# Mutations in a minibinder against a bacterial mobilisation domain

The binder covered a largely helical surface, rich in leucine and valine and interspersed with charged residues, on a bacterial mobilisation domain-containing protein from Mangrovactinospora gilvigrisea. The starting design was a two-helix minibinder of 65 residues. All structures and binding effects described here were computed, not measured.

Target sequence: MPTTEPRKTVRSVRFTADEYADIRRAAAERHLTPASFIASAALSAARPDVPAHRLDVRDRLDELHAVRVQLSRVGTNLNQIAKILNAGAQPAQADLDNVLAAVRHAVARTDEAAEDLHHDR

Starting binder sequence: PSREDKDRAADLLSRLARQFDEIADRLEEAIESGDRAEQAALFSELSRLAFRFTRETFAQVARLL

Each variant was made from the reference, the best binder up to that point, and compared with it.

1. L13I, S14E and S44Q were introduced together. Binder L13 had rested against target L64, T110, A113 and A114, while both serines only grazed the target. The variant was expected to bind much more weakly than the reference. It could not be placed reliably on the target, so the cause remained unresolved.

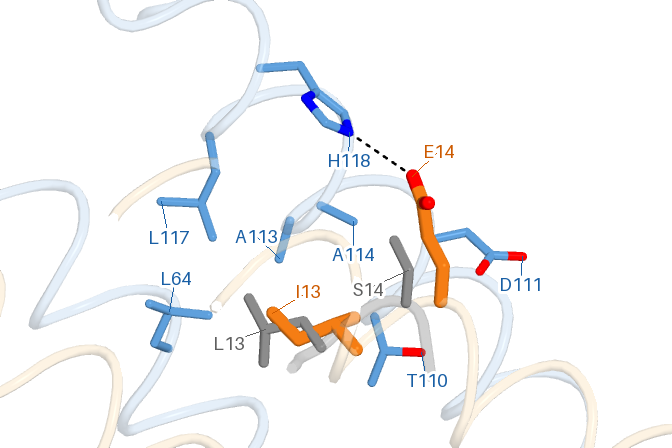
L13I and S14E near target L64, T110, A113 and A114, with old side chains in gray, new ones in orange and target residues in blue. In every panel, a dashed line is a polar contact in that particular model; a bond that most other predictions lack is treated as absent in the text.

2. D11F replaced a binder aspartate that brushed target H118. As a result, predicted affinity decreased. F11 found no lasting partner, which suggested that a large hydrophobic ring was poorly suited to this edge of the interface.

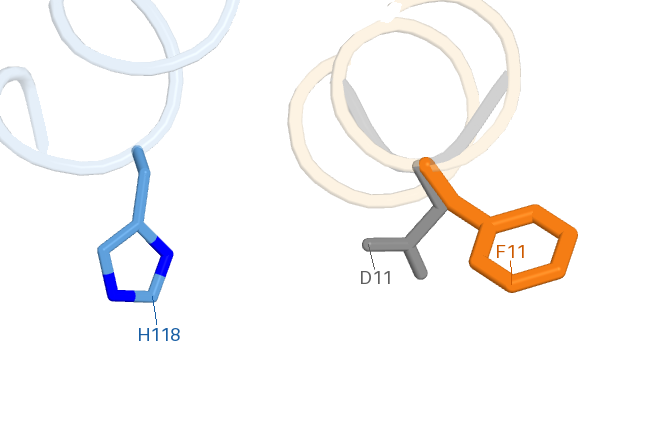
D11F beside target H118.

3. D25S changed a residue of the binder's first helix that formed a salt bridge with target R104. In modelled binding, the variant was far inferior to the reference. S25 made no stable contact, probably because serine had neither the charge nor the reach to pair with the arginine.

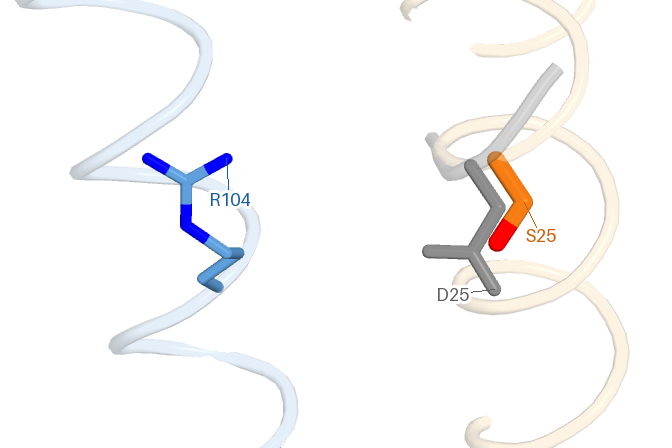
D25S beside target R104.

4. F20L was examined at a binder position that lay against target L71 and V107. Predicted binding was enhanced, and the variant became the reference. L20 retained only V107, while binder A17 gained contact with target T110, and binder D21 added packing with target V107 and a backbone hydrogen bond with R104. The smaller hydrophobic side chain may have let the first helix settle more closely.

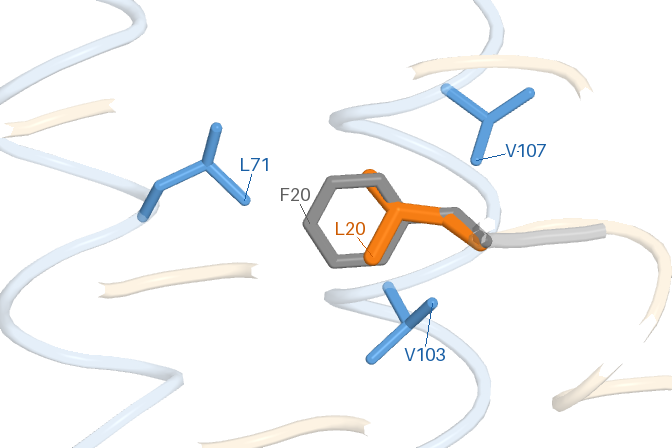
F20L among target L71, V103 and V107.

5. A9Y, L20N and D25E altered binder residues that respectively skimmed target L117, contacted V107 and paired with R104. With these mutations, engagement was expected to be severely impaired. No dependable model of the complex emerged. A polar asparagine facing hydrophobic residues was a plausible cause, but its effect was not isolated.

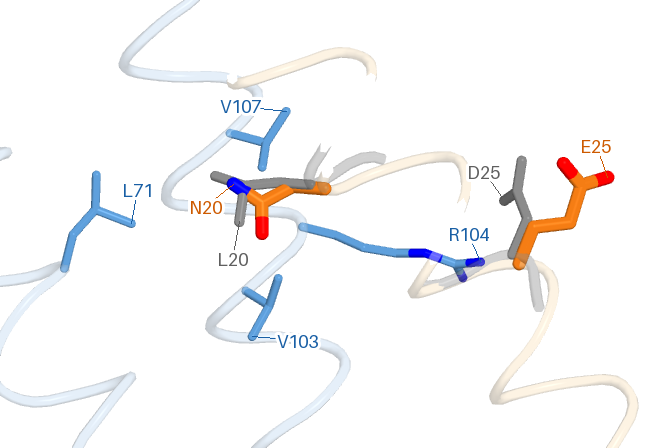
L20N and D25E with target L71, V103, R104 and V107.

6. R3E, L20F and A40G were combined. Binder R3 had hydrogen-bonded to the backbone of target H118 and D120, while L20 and A40 touched target V107 and L85, respectively. Much weaker binding than the reference was predicted. E3 paired with target R121, F20 kept V107, G40 made only glancing contact, and binder K6 lost its salt bridge to target D120. Both disturbing the binder's N-terminal end and undoing F20L may have contributed.

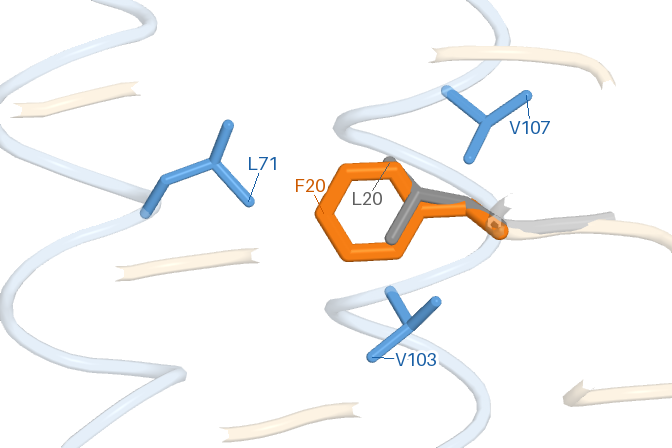
L20F among target L71, V103 and V107.

7. D21L replaced a binder aspartate that made a salt bridge and a backbone hydrogen bond with target R104 and also touched V107. Computed affinity fell as a result. L21 scarcely reached either residue, so the mutation apparently gave up polar interactions without supplying useful packing in return.

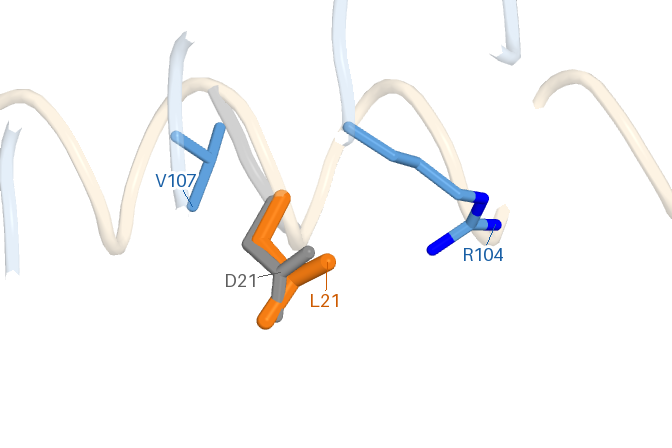
D21L near target R104 and V107.

8. T54V altered a residue of the binder's second helix that sat against target R68, L71 and S72, with a backbone hydrogen bond to R68. In predicted binding, the variant was superior to the reference and replaced it. V54 made the same contacts, so these did not explain the gain. Exchanging a hydroxyl for a methyl group may have better suited target L71 and the aliphatic part of R68.

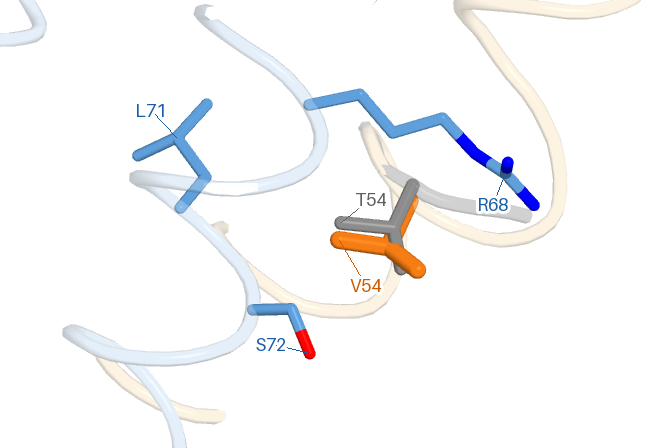
T54V against target R68, L71 and S72.

9. A40G, F58G and L65E were examined together. Binder A40 had contacted target L85, F58 had covered target L64, H65 and R68, and L65 had met target L61 and L117. Modelled binding was enhanced, and all three mutations were carried forward. The glycines made little contact, and E65 stayed against target L61. Binder T57 gained a hydrogen bond to target R68, and binder L20 and F53 reached target L71 and T110, respectively. Removing bulk may have allowed the helices to reseat, although no single mutation could be credited.

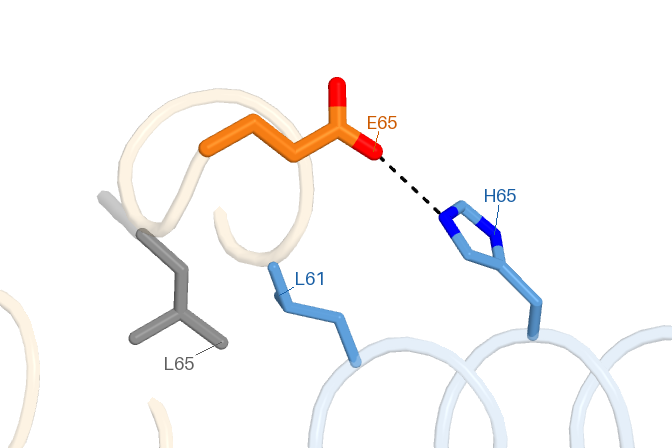
L65E near target L61 and H65, with the old binder superimposed on the new pose.

10. D11E, L20V and F43A were made together. Binder D11 had bordered target H118, L20 had touched target L71 and V107, and F43 had nestled among target L78, I81, A82, L85 and L96. Engagement was expected to be roughly preserved, and the reference was retained. V20 kept only V107 and A43 only A82, while binder Q39 gained target L85. The contacts did not explain why losing so much packing was tolerated.

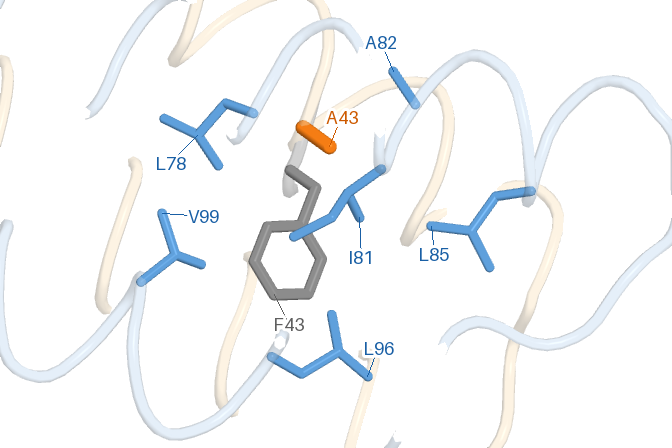
F43A among target L78, I81, A82, L85, L96 and V99.

11. S47K replaced a binder serine that hydrogen-bonded to the backbone of target G75 and lay against L78 and N79. The variant was predicted to bind far more weakly than the reference. K47 exchanged those contacts for a hydrogen bond to target N79, and contacts shifted along both binder helices. The long, charged lysine probably fitted badly where the binder closely approached the target backbone.

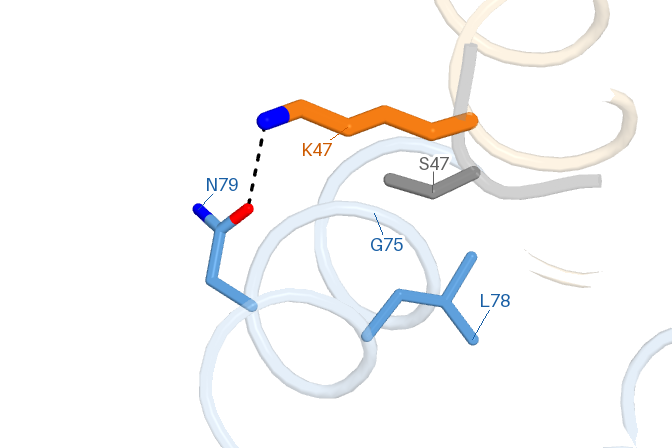
S47K beside target G75, L78 and N79.

12. A17K changed a binder alanine that rested on target T110. Predicted affinity dropped sharply as a result. K17 touched target V107, T110 and D111, but binder D21 lost its packing with V107 and its backbone hydrogen bond with target R104. Despite its broader reach, lysine may have wedged the first helix away from its preferred position.

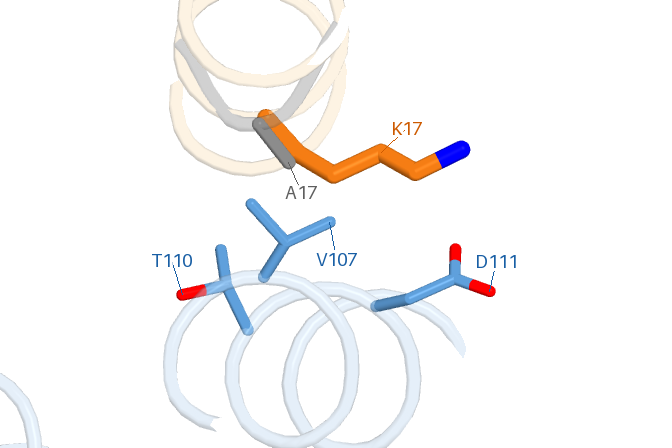
A17K with target V107, T110 and D111.

13. D11N removed the charge from the binder aspartate at the fringe of target H118. In computed binding, the variant was on par with the reference and was not adopted. N11 formed a hydrogen bond to H118, which presumably added little at a peripheral site where water could compete.

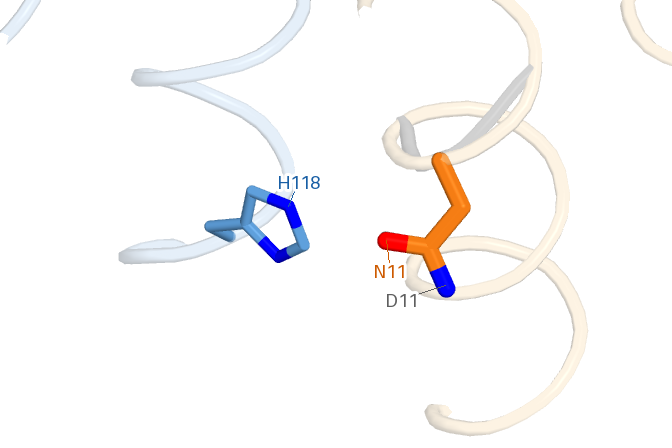
D11N beside target H118, with the old binder superimposed on the new pose.

14. L27A, S44G and V61L were examined as a set. Binder L27 had contacted target L100, S44 had grazed target A82 and N86, and V61 had met target L64. Predicted binding improved, making this variant the reference. A27 and G44 made only marginal contact, whereas binder L61 spanned target L61, L64 and H65. Binder A24, Q39 and F43 also gained target R104, L85 and L100, respectively. Wider packing by the leucine and trimming elsewhere could each have helped.

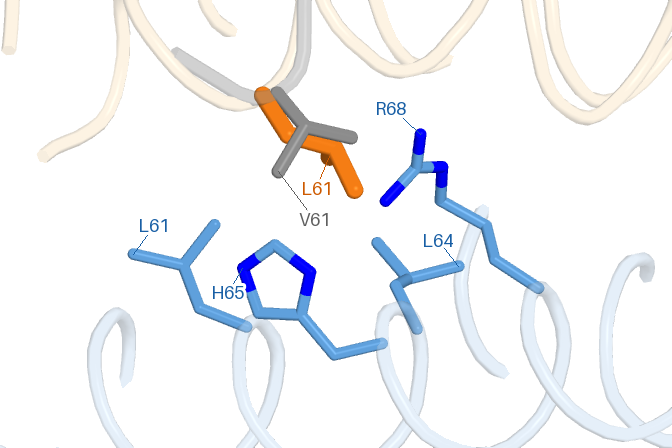
Binder mutation V61L against target L61, L64, H65 and R68.

15. D21Y, E28R and R36A were introduced together. Binder D21 and E28 had formed salt bridges with target R104, while R36 had touched target L85 and hydrogen-bonded to Q90 and the G88 backbone. Engagement was expected to remain about the same, and the reference stood. Y21 lay against target V107, R28 sat near the like charge of R104, and A36 had no stable partner. Tyrosine packing and the remaining binder D25 may have offset the losses, but the contacts gave no full explanation.

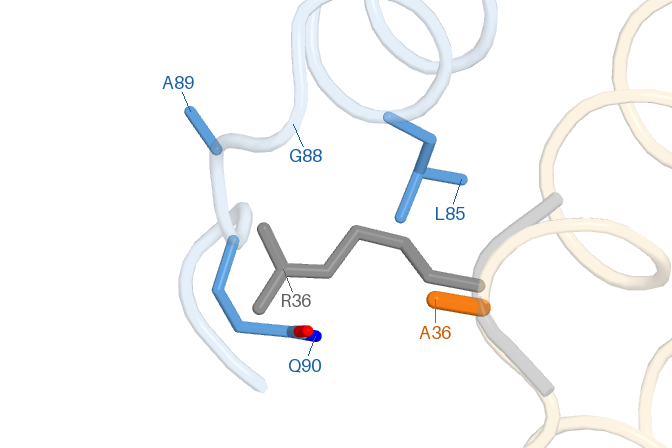
R36A near target L85, G88, A89 and Q90.

16. T57D replaced the binder threonine that hydrogen-bonded to target R68. The variant was expected to bind more weakly than the reference. Despite its complementary charge, D57 made no persistent contact, and binder F53 and L61 lost their respective contacts with target T110 and L61. Threonine's shape and hydroxyl apparently suited this site better than a carboxylate.

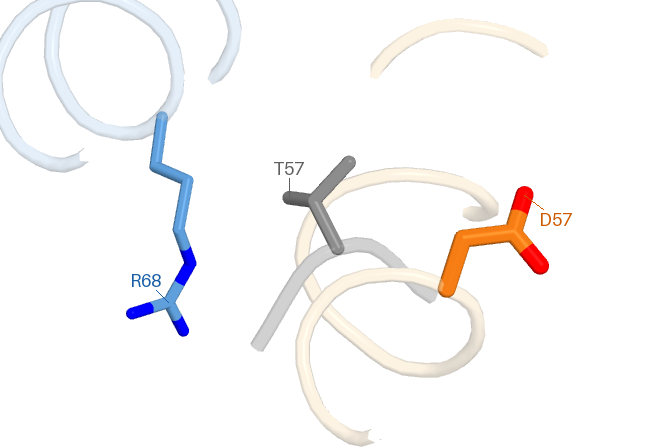
T57D beside target R68.

The best design overall was variant 14, which carried F20L, L27A, A40G, S44G, T54V, F58G, V61L and L65E. It was predicted to bind far better than the starting design, and its interface was modelled with confidence.

Final binder sequence: PSREDKDRAADLLSRLARQLDEIADRAEEAIESGDRAEQGALFGELSRLAFRFVRETGAQLARLE

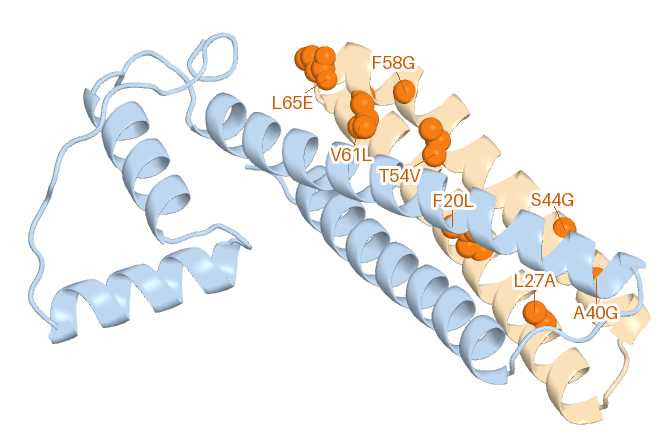
The final complex, with the target in pale blue, the binder in pale orange and side chains that differ from the start as orange spheres.

Overall, the predictions favored a close hydrophobic fit supported by a few polar anchors. On the binder, leucine was preferred to phenylalanine at position 20, facing target L71 and V107, and valine to threonine at position 54, facing target R68, L71 and S72. Binder L13, F43, F53 and L61 supplied further packing, although F43A was tolerated in one combination. Small residues at binder positions 27, 40, 44 and 58, like L61 and E65, were supported only as parts of groups.

The favored polar residues on the binder were D25 opposite target R104, a compact S47 against the target G75 backbone, and T57 beside target R68. Binder D21 was preferred to leucine, yet it could be replaced along with E28 and R36 at little predicted cost. The predictions argued against lysine in place of the small residues at binder positions 17 and 47, phenylalanine at position 11, aspartate at position 57, and loss of the acid at position 25.